# Changing a minibinder against a molybdopterin synthase sulfur carrier

The target was the molybdopterin synthase sulfur carrier subunit from an unclassified Candidatus Bathyarchaeota archaeon, or possibly one domain of it. Its site combined exposed methionines and a tyrosine on the strands, nearby arginines and aspartates, and a tail rich in proline and glycine.

Target sequence: MRVRVRYYAMAREAAGTGDEAVSLPEGSTVLDLVRALVGLHGPLEEYAFDGNGRPLDYLMFSVNDVDISGLGGFGKVLVDGDTVRVMPPIGGG

Starting binder, 82 residues: HLTERERKLLFFYDNHEMLTVLLKFIKAVKAKIRAGPTPEDFAKLVEYTTVFFSVLGALGKLGEELGKEAEVEEIIEAWNAL

In silico complex, binder last:
Amino acid sequence: MRVRVRYYAMAREAAGTGDEAVSLPEGSTVLDLVRALVGLHGPLEEYAFDGNGRPLDYLMFSVNDVDISGLGGFGKVLVDGDTVRVMPPIGGG
Amino acid sequence: HLTERERKLLFFYDNHEMLTVLLKFIKAVKAKIRAGPTPEDFAKLVEYTTVFFSVLGALGKLGEELGKEAEVEEIIEAWNAL
Repeated sequence: MRVRVRYYAMAREAAGTGDEAVSLPEGSTVLDLVRALVGLHGPLEEYAFDGNGRPLDYLMFSVNDVDISGLGGFGKVLVDGDTVRVMPPIGGG
Repeated sequence: HLTERERKLLFFYDNHEMLTVLLKFIKAVKAKIRAGPTPEDFAKLVEYTTVFFSVLGALGKLGEELGKEAEVEEIIEAWNAL
């Protein structure tokens, strides 16, 4: 399946792009996606995971403009055509 | 290869789009609170509102520098309509 990923602010800088399509196995979760994104864009790791490989509660993720916190969090199962936004909570600049 | 101005414009529009999405989050949690709030709903409203105004402050300063005051005002008007 394929999902569209949008990156904002420092996440855009860390990824080196603001927009990409990512291929995932069917039944992949938001957590699976985030691991794939860090694999593609190493600088994202410090925003996404702690030193023990556990997901941080720093980046805000949405699936189709709904905060994943209202969708079951990182365990939210993605479907083909979903748009995921990676939004840091601080816009500084 | 981006110029300084292009980099600032990208950052400005990133923040602008993040604010439009945050307004959707705020609107949704306010509707949830009206329909049957949980303590988590109030905590999310506080969190979203705190981030919204932090980002809005940065957007306002950058918007003034870039001549994008109208785009900032659009966000303020959308907030006032919540």

All structures and outcomes here were predicted computationally, with nothing measured at the bench.

The binder's first helix made most of the starting interface. Its F11, M18, V21, L22 and F25 provided nonpolar packing, while its D14, E17 and K24 formed salt bridges. Its second helix added K44, Y48 and V51. Each mutant was built on and compared with the best design so far, called the reference.

## E17Y and V21E

E17Y with V21E: a far worse binder, by prediction. Binder E17 had formed salt bridges with target R6 and R85 and a hydrogen bond with target Y8, while binder V21 rested on target M87. The mutant could not be placed reliably. Removing a well-paired charge and adding another beside a methionine could both have hurt. Neither change was kept.

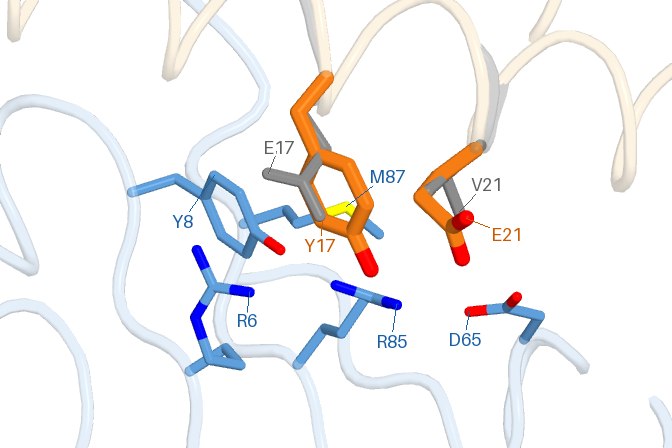
E17Y and V21E overlaid on the earlier pose near target R6, Y8, R85 and M87, with old side chains gray, new ones orange and target residues blue. Only one of the repeated predictions is pictured each time, with dashes for its possible hydrogen bonds; only those that persist from model to model count as bonds in the text.

## D14K and A58S

Following D14K and A58S, the complex was predicted to be far less stable. Binder D14 had paired with target R12 and hydrogen-bonded to the backbone of target A9, whereas binder A58 only grazed target G92. No convincing binding mode emerged. Lysine facing arginine suggested repulsion, although the serine's share was unknown. The starting design remained the reference.

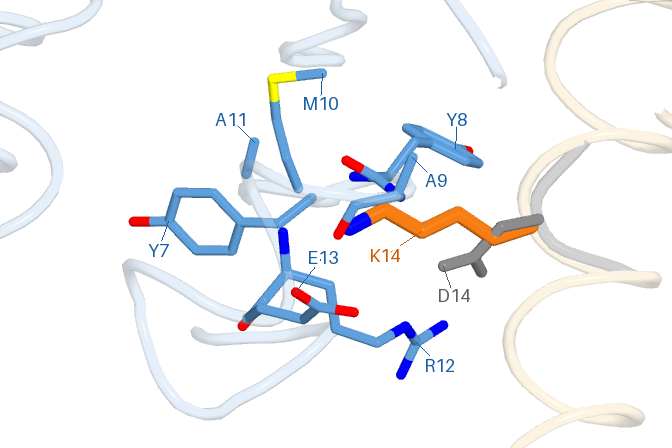
D14K superimposed on the earlier pose beside target Y8, A9 and R12.

## D14L and K24R

D14L and K24R in the binder: likely a much poorer binder than the reference, as modelled. Arginine could in principle have preserved the salt bridge from binder K24 to target D65, but leucine could replace none of the aspartate's polar bonds to target A9 and R12. That made D14L the likelier culprit, though the mutant's placement was uncertain. Both were dropped.

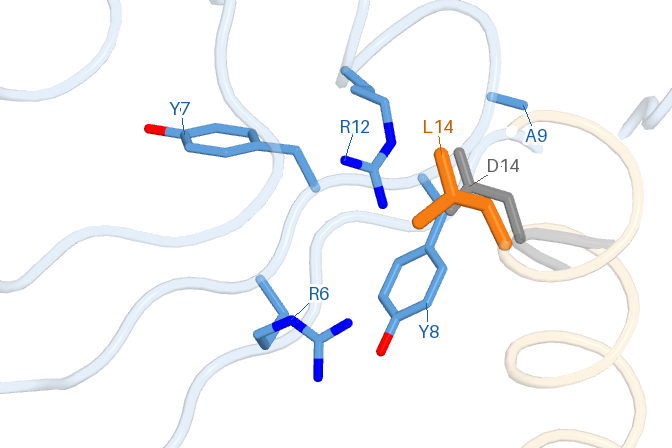
D14L laid onto the earlier pose near target Y8, A9 and R12.

## V51I and E73Q

Under V51I and E73Q, predicted binding was better. On the binder's second helix, V51 had touched target P89, and the larger isoleucine reached target M60 too. Binder V55 and A58 also settled against target G91. Binder position 73, on the third helix, had no lasting target contact before or after. Fuller hydrophobic packing was a plausible explanation, but neither change was tried alone. Both entered the new reference.

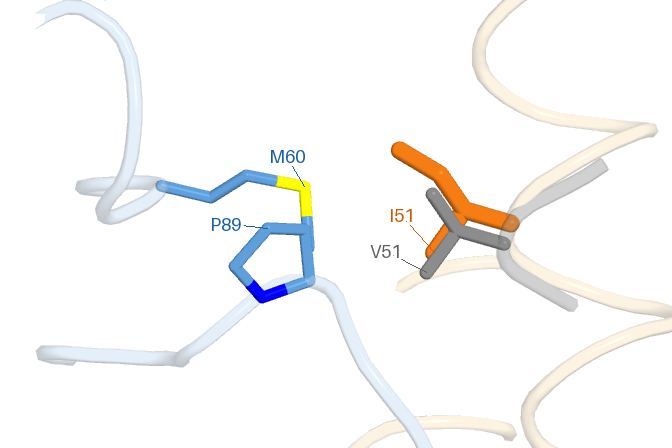
V51I beside target M60 and P89.

## F11Y and K24M

F11Y with K24M gave a much worse predicted binder. In the reference, binder F11 lay among target A9, E13, G92 and G93, and binder K24 paired with target D65. Tyrosine added a hydroxyl that may have fitted poorly, while methionine removed the charge needed for the salt bridge. There was no dependable pose to help separate these effects, and the reference stood.

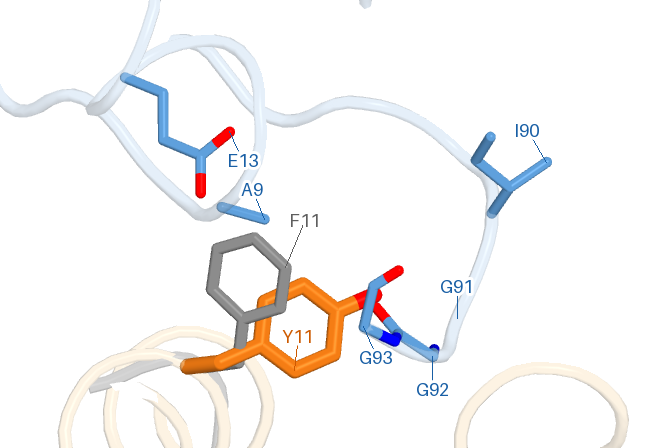
F11Y overlaid on the earlier pose among target A9, E13, G92 and G93.

## F11W and M18L

Following F11W and M18L, the modelled complex was much less stable. The tryptophan held no steady target contact, giving up all of the phenylalanine's packing. Binder L18 kept the methionine's contact with target M87 but traded target Y8 for P88. Binder Y48 gained target M60, while binder V55 and A58 lost target G91. The bulkier ring may have unsettled the target's tail, though the leucine could also have contributed. Neither was retained.

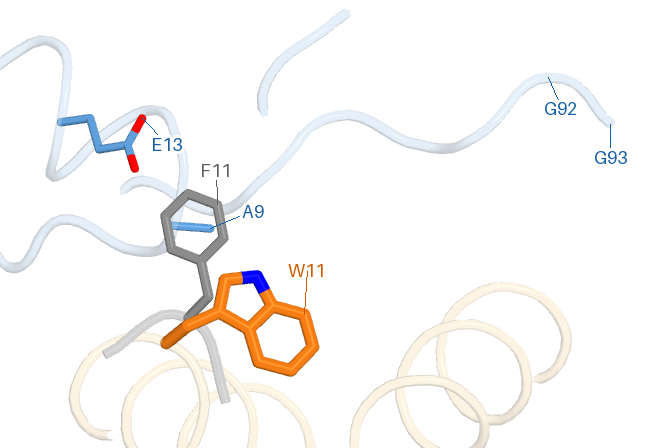
F11W with target A9, E13, G92 and G93.

## V21A and F25Y

With V21A and F25Y, the binder was expected to be far poorer than the reference. Binder V21 had packed against target R85 and M87, and binder F25 against target S62, V66, D67 and M87. Shrinking one side chain and making its neighbour more polar may have spoiled this patch. The mutant had no well-defined pose and was discarded.

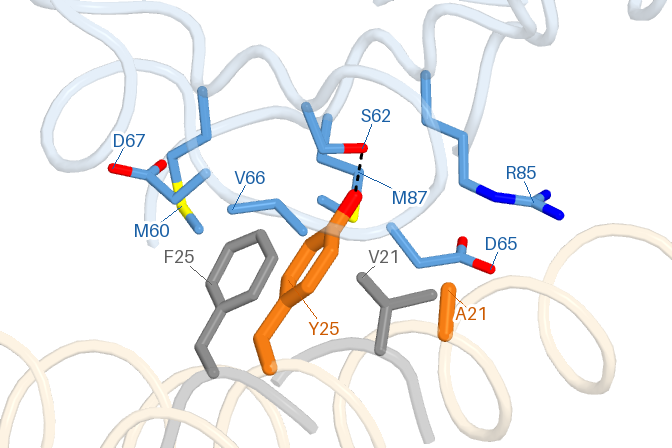
V21A and F25Y near target S62, V66, D67, R85 and M87.

## F25Y

Under F25Y alone, computed binding was far worse, so the alanine had not been needed for a large loss. The only addition was a hydroxyl on the ring that had sat against target S62, V66, D67 and M87. It may have lacked room or a hydrogen-bond partner, although no reliable structure showed which. The binder kept F25.

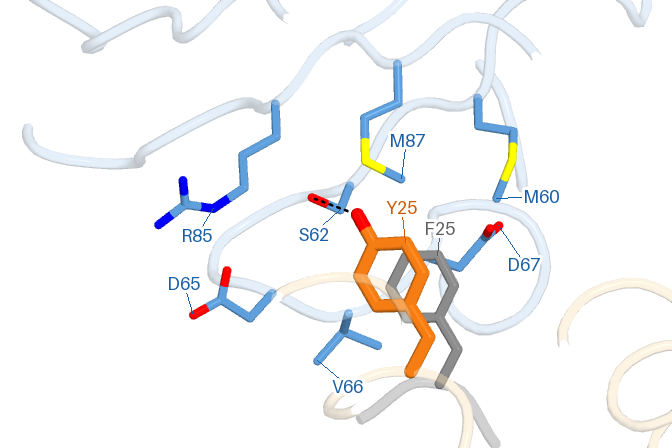
F25Y alongside target S62, V66, D67 and M87.

## E17L

E17L: a far worse binder in the prediction. Leucine offered nonpolar bulk, but could neither pair with target R6 and R85 nor accept a hydrogen bond from target Y8. The mutant found no clear position on the target. As a lone change, it suggested that the glutamate's polar network was central, and binder E17 stayed.

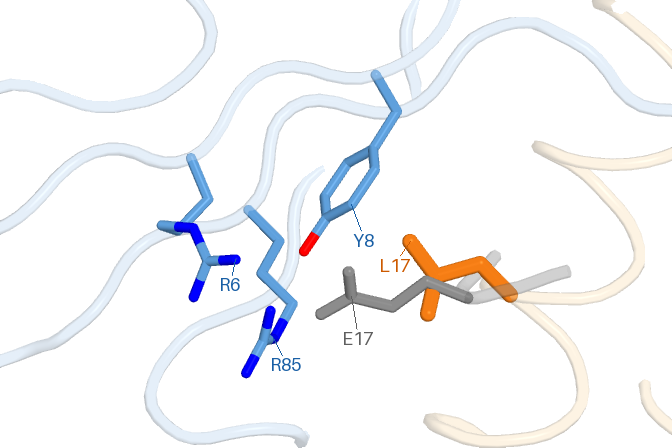
E17L next to target R6, Y8 and R85.

## F11L and F25Y

Following F11L and F25Y, predicted stability of the complex fell sharply. Leucine offered less surface than binder F11 had presented to target A9, E13 and the tail, and the pose became uncertain. Since F25Y had caused a large loss by itself, this mutant said little about the leucine. Both were left behind.

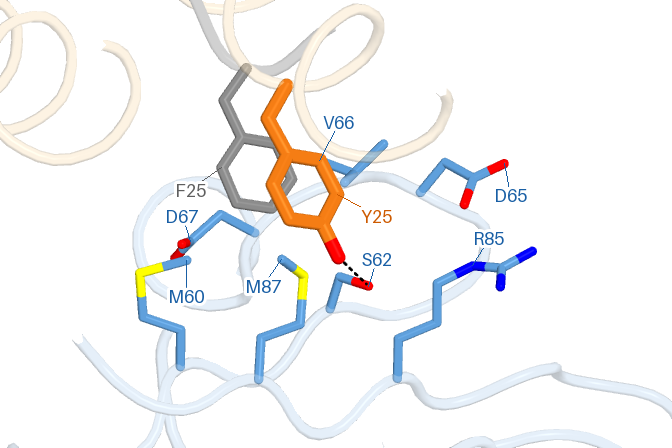
F25Y shown with target S62, V66, D67 and M87.

## E17Y and I51K

E17Y and I51K in the binder: likely far poorer than the reference in predicted binding. Tyrosine removed the charge facing target R6 and R85, while lysine put a charge where isoleucine had covered target M60 and P89. Either mismatch could have explained the lack of a credible pose. The reference was unchanged.

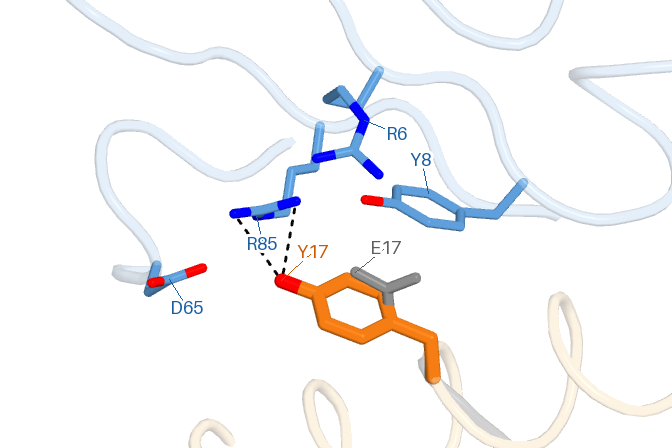
E17Y near target R6, Y8, D65 and R85.

## Y48H and S54Q

Under Y48H and S54Q, modelled binding was much worse. Binder Y48 had hydrogen-bonded to target D67 and S69, whereas binder S54 had no persistent partner on the target. The shorter histidine may have been unable to reach as the tyrosine hydroxyl did, but the mutant's position was unresolved and glutamine could not be cleared of blame. Neither carried forward.

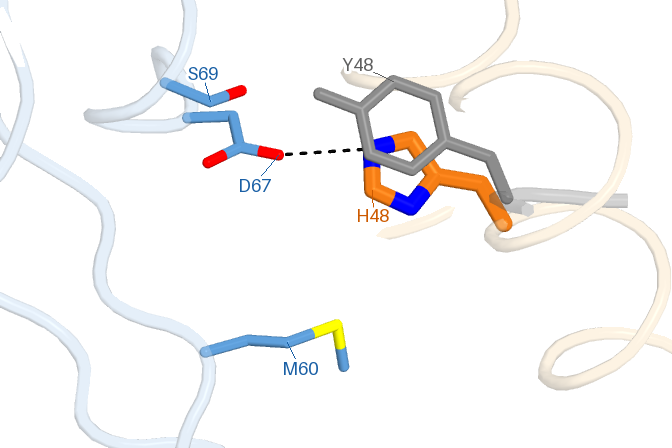
Y48H beside target M60, D67 and S69.

## V21F and K44H

V21F with K44H made a far worse binder, as computed. Binder F21 kept the valine's contacts with target R85 and M87 and added D65. Binder H44 packed against target S69, which the lysine by then only brushed. Binder M18, F25 and V55 gained target P88, M60 and P89, respectively.

However, binder K24 lost its packing and salt bridge with target D65, and binder F25 lost target S62. The new ring may have displaced interactions worth more than those it added. The pair was rejected.

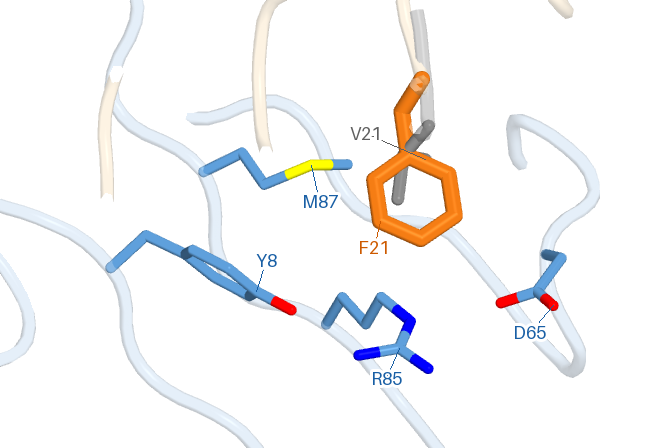
V21F among target Y8, D65, R85 and M87.

## E17F and I51M

Following E17F and I51M, the complex was expected to be far less stable. Phenylalanine could not reproduce the glutamate's polar bonds to target R6, Y8 and R85, which fitted the E17L result. Methionine kept a nonpolar side chain for target M60 and P89, but without a trustworthy pose its fit remained unknown. The reference held.

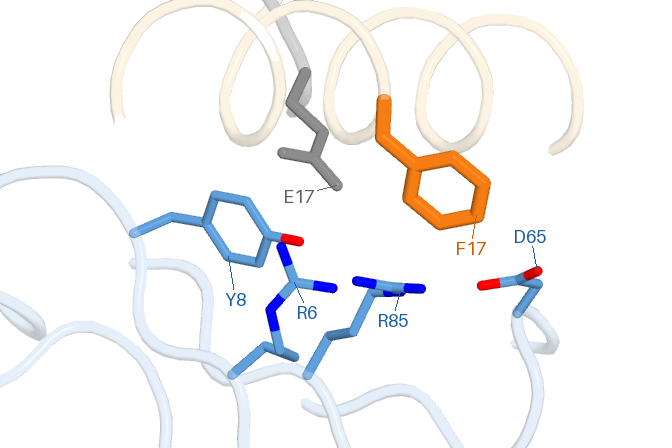
E17F with target R6, Y8, D65 and R85.

## L10I and G60A

L10I and G60A in the binder: likely a better binder than the reference, by prediction. Binder L10 had only skimmed target R12, while isoleucine packed against it. Binder position 60 had no steady target contact in either form, but alanine generally favors helices more than glycine and may have steadied the second helix. Either could have helped, and the double mutant became the reference.

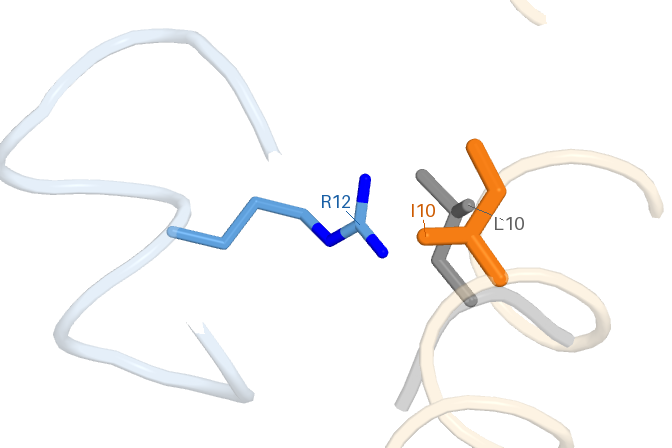
L10I beside target R12.

## D14N and I51P

Under D14N and I51P, predicted binding dropped steeply. Asparagine kept roughly the aspartate's shape but lost the charge that paired with target R12. Proline replaced the side chain lying on target M60 and P89 and risked kinking the binder's second helix. The pose was indeterminate, and neither change could be singled out. Both were set aside.

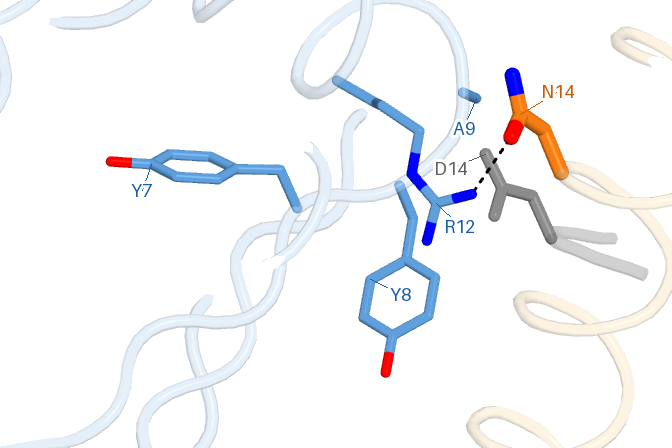
D14N near target Y7, Y8, A9 and R12.

## D14L and E17D

D14L with E17D: a much worse predicted binder. Leucine again removed the polar bonds to target A9 and R12. Aspartate preserved the charge facing target R6 and R85, but with one methylene less reach. No reliable pose was found, and the accompanying D14L obscured whether the shorter acid was tolerable. The reference kept D14 and E17.

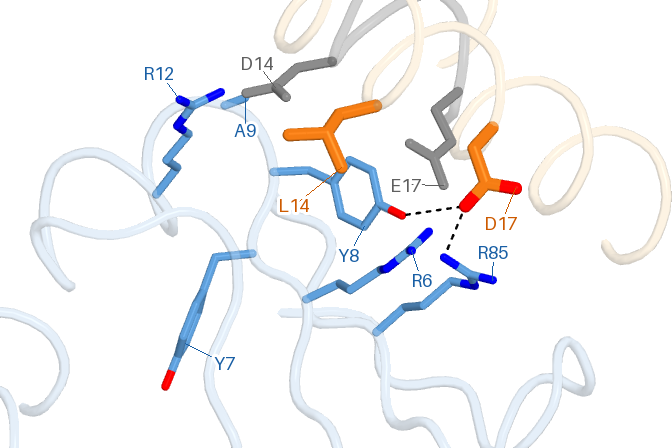
D14L and E17D with target R6, Y8, A9, R12 and R85.

## L59A

Following L59A, the complex was predicted to be far more stable. Neither leucine nor alanine at this position on the binder's second helix made steady contact with the target. Elsewhere, binder F11 regained a lapsed contact with target G93, binder M18 reached target P88, and binder V55 reached target I90, while binder F25 lost target M87. The smaller side chain may have let the helices settle better against the tail, though the contacts did not establish a mechanism. This mutant became the reference.

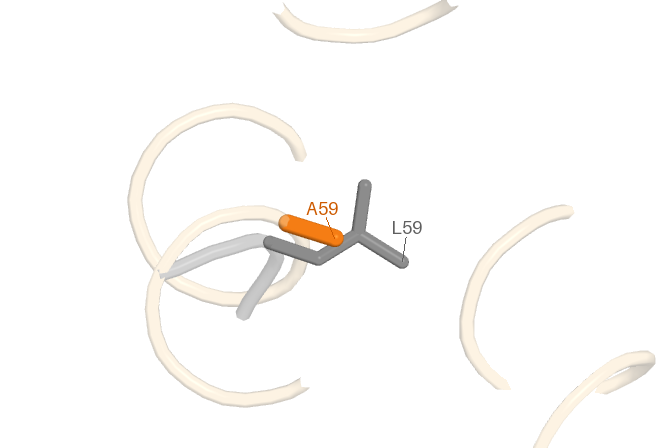
L59A, with no target residue close enough to be drawn.

## K44T and A58T

With K44T and A58T, the binder was predicted to be poorer than the reference. Binder K44 had lightly touched target D67 and S69, and threonine made no lasting contact. Binder T58 packed against target G91, where alanine had only grazed G91 and G92. Losing a positive charge near target D67, or adding β-branched residues to a helix, may have outweighed that packing. Neither change was adopted.

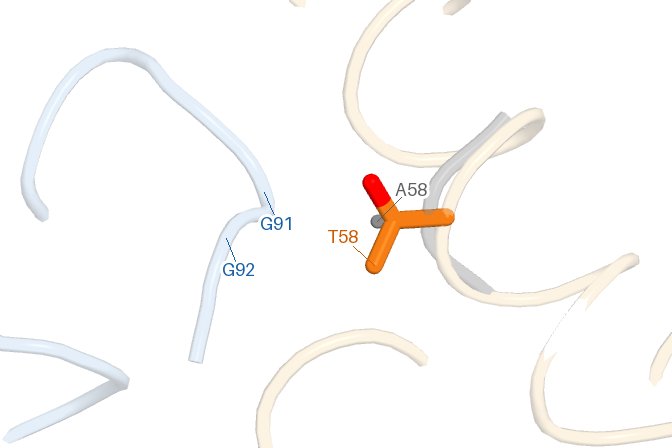
A58T next to target G91 and G92.

## The final design and what this target wanted

The best design was the L59A mutant, which also carried L10I, V51I, G60A and E73Q. It had a confidently modelled interface and was predicted to bind far better than the start.

Final sequence: HLTERERKLIFFYDNHEMLTVLLKFIKAVKAKIRAGPTPEDFAKLVEYTTIFFSVLGAAAKLGEELGKEAEVQEIIEAWNAL

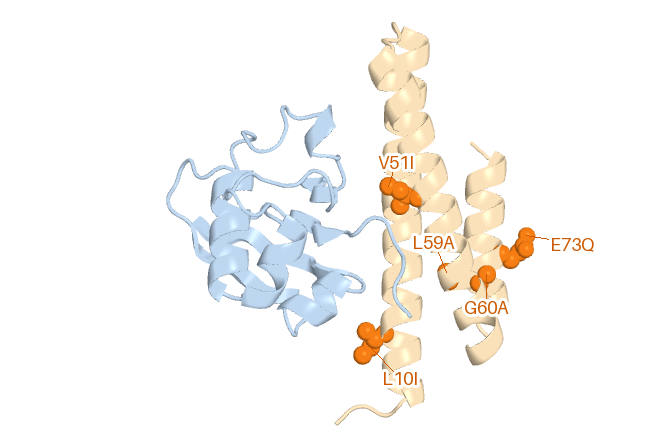
The whole final complex, with the target pale blue, the binder pale orange and side chains that differ from the start as orange spheres.

The predictions favored acids on the binder's first helix facing the target's arginines: E17 for target R6, R85 and Y8, and D14 for target R12 and the A9 backbone. They also favored phenylalanine at binder position 25, against target S62, V66 and D67. The evidence was cleanest for binder E17 and F25, each of which was changed alone.

Around these, the favored binder had nonpolar M18, V21, L22 and I51 over the target's M60, M87 and nearby prolines, plus I10 against target R12. Binder K24 supplied a positive charge for target D65, and binder Y48 hydrogen-bonded to target D67 and S69. Binder F11, N15 and V55 held the tail, with the asparagine bonding to the backbone of target G92. Away from direct contact, a small alanine was strongly preferred to leucine at binder position 59.

The clearest things to avoid in the binder were removing the acid at 17 and adding a hydroxyl at 25. With less certainty, because those changes came in pairs, the predictions also disfavored replacing F11, D14, K24 or Y48, resizing V21, and putting a charge or proline at 51.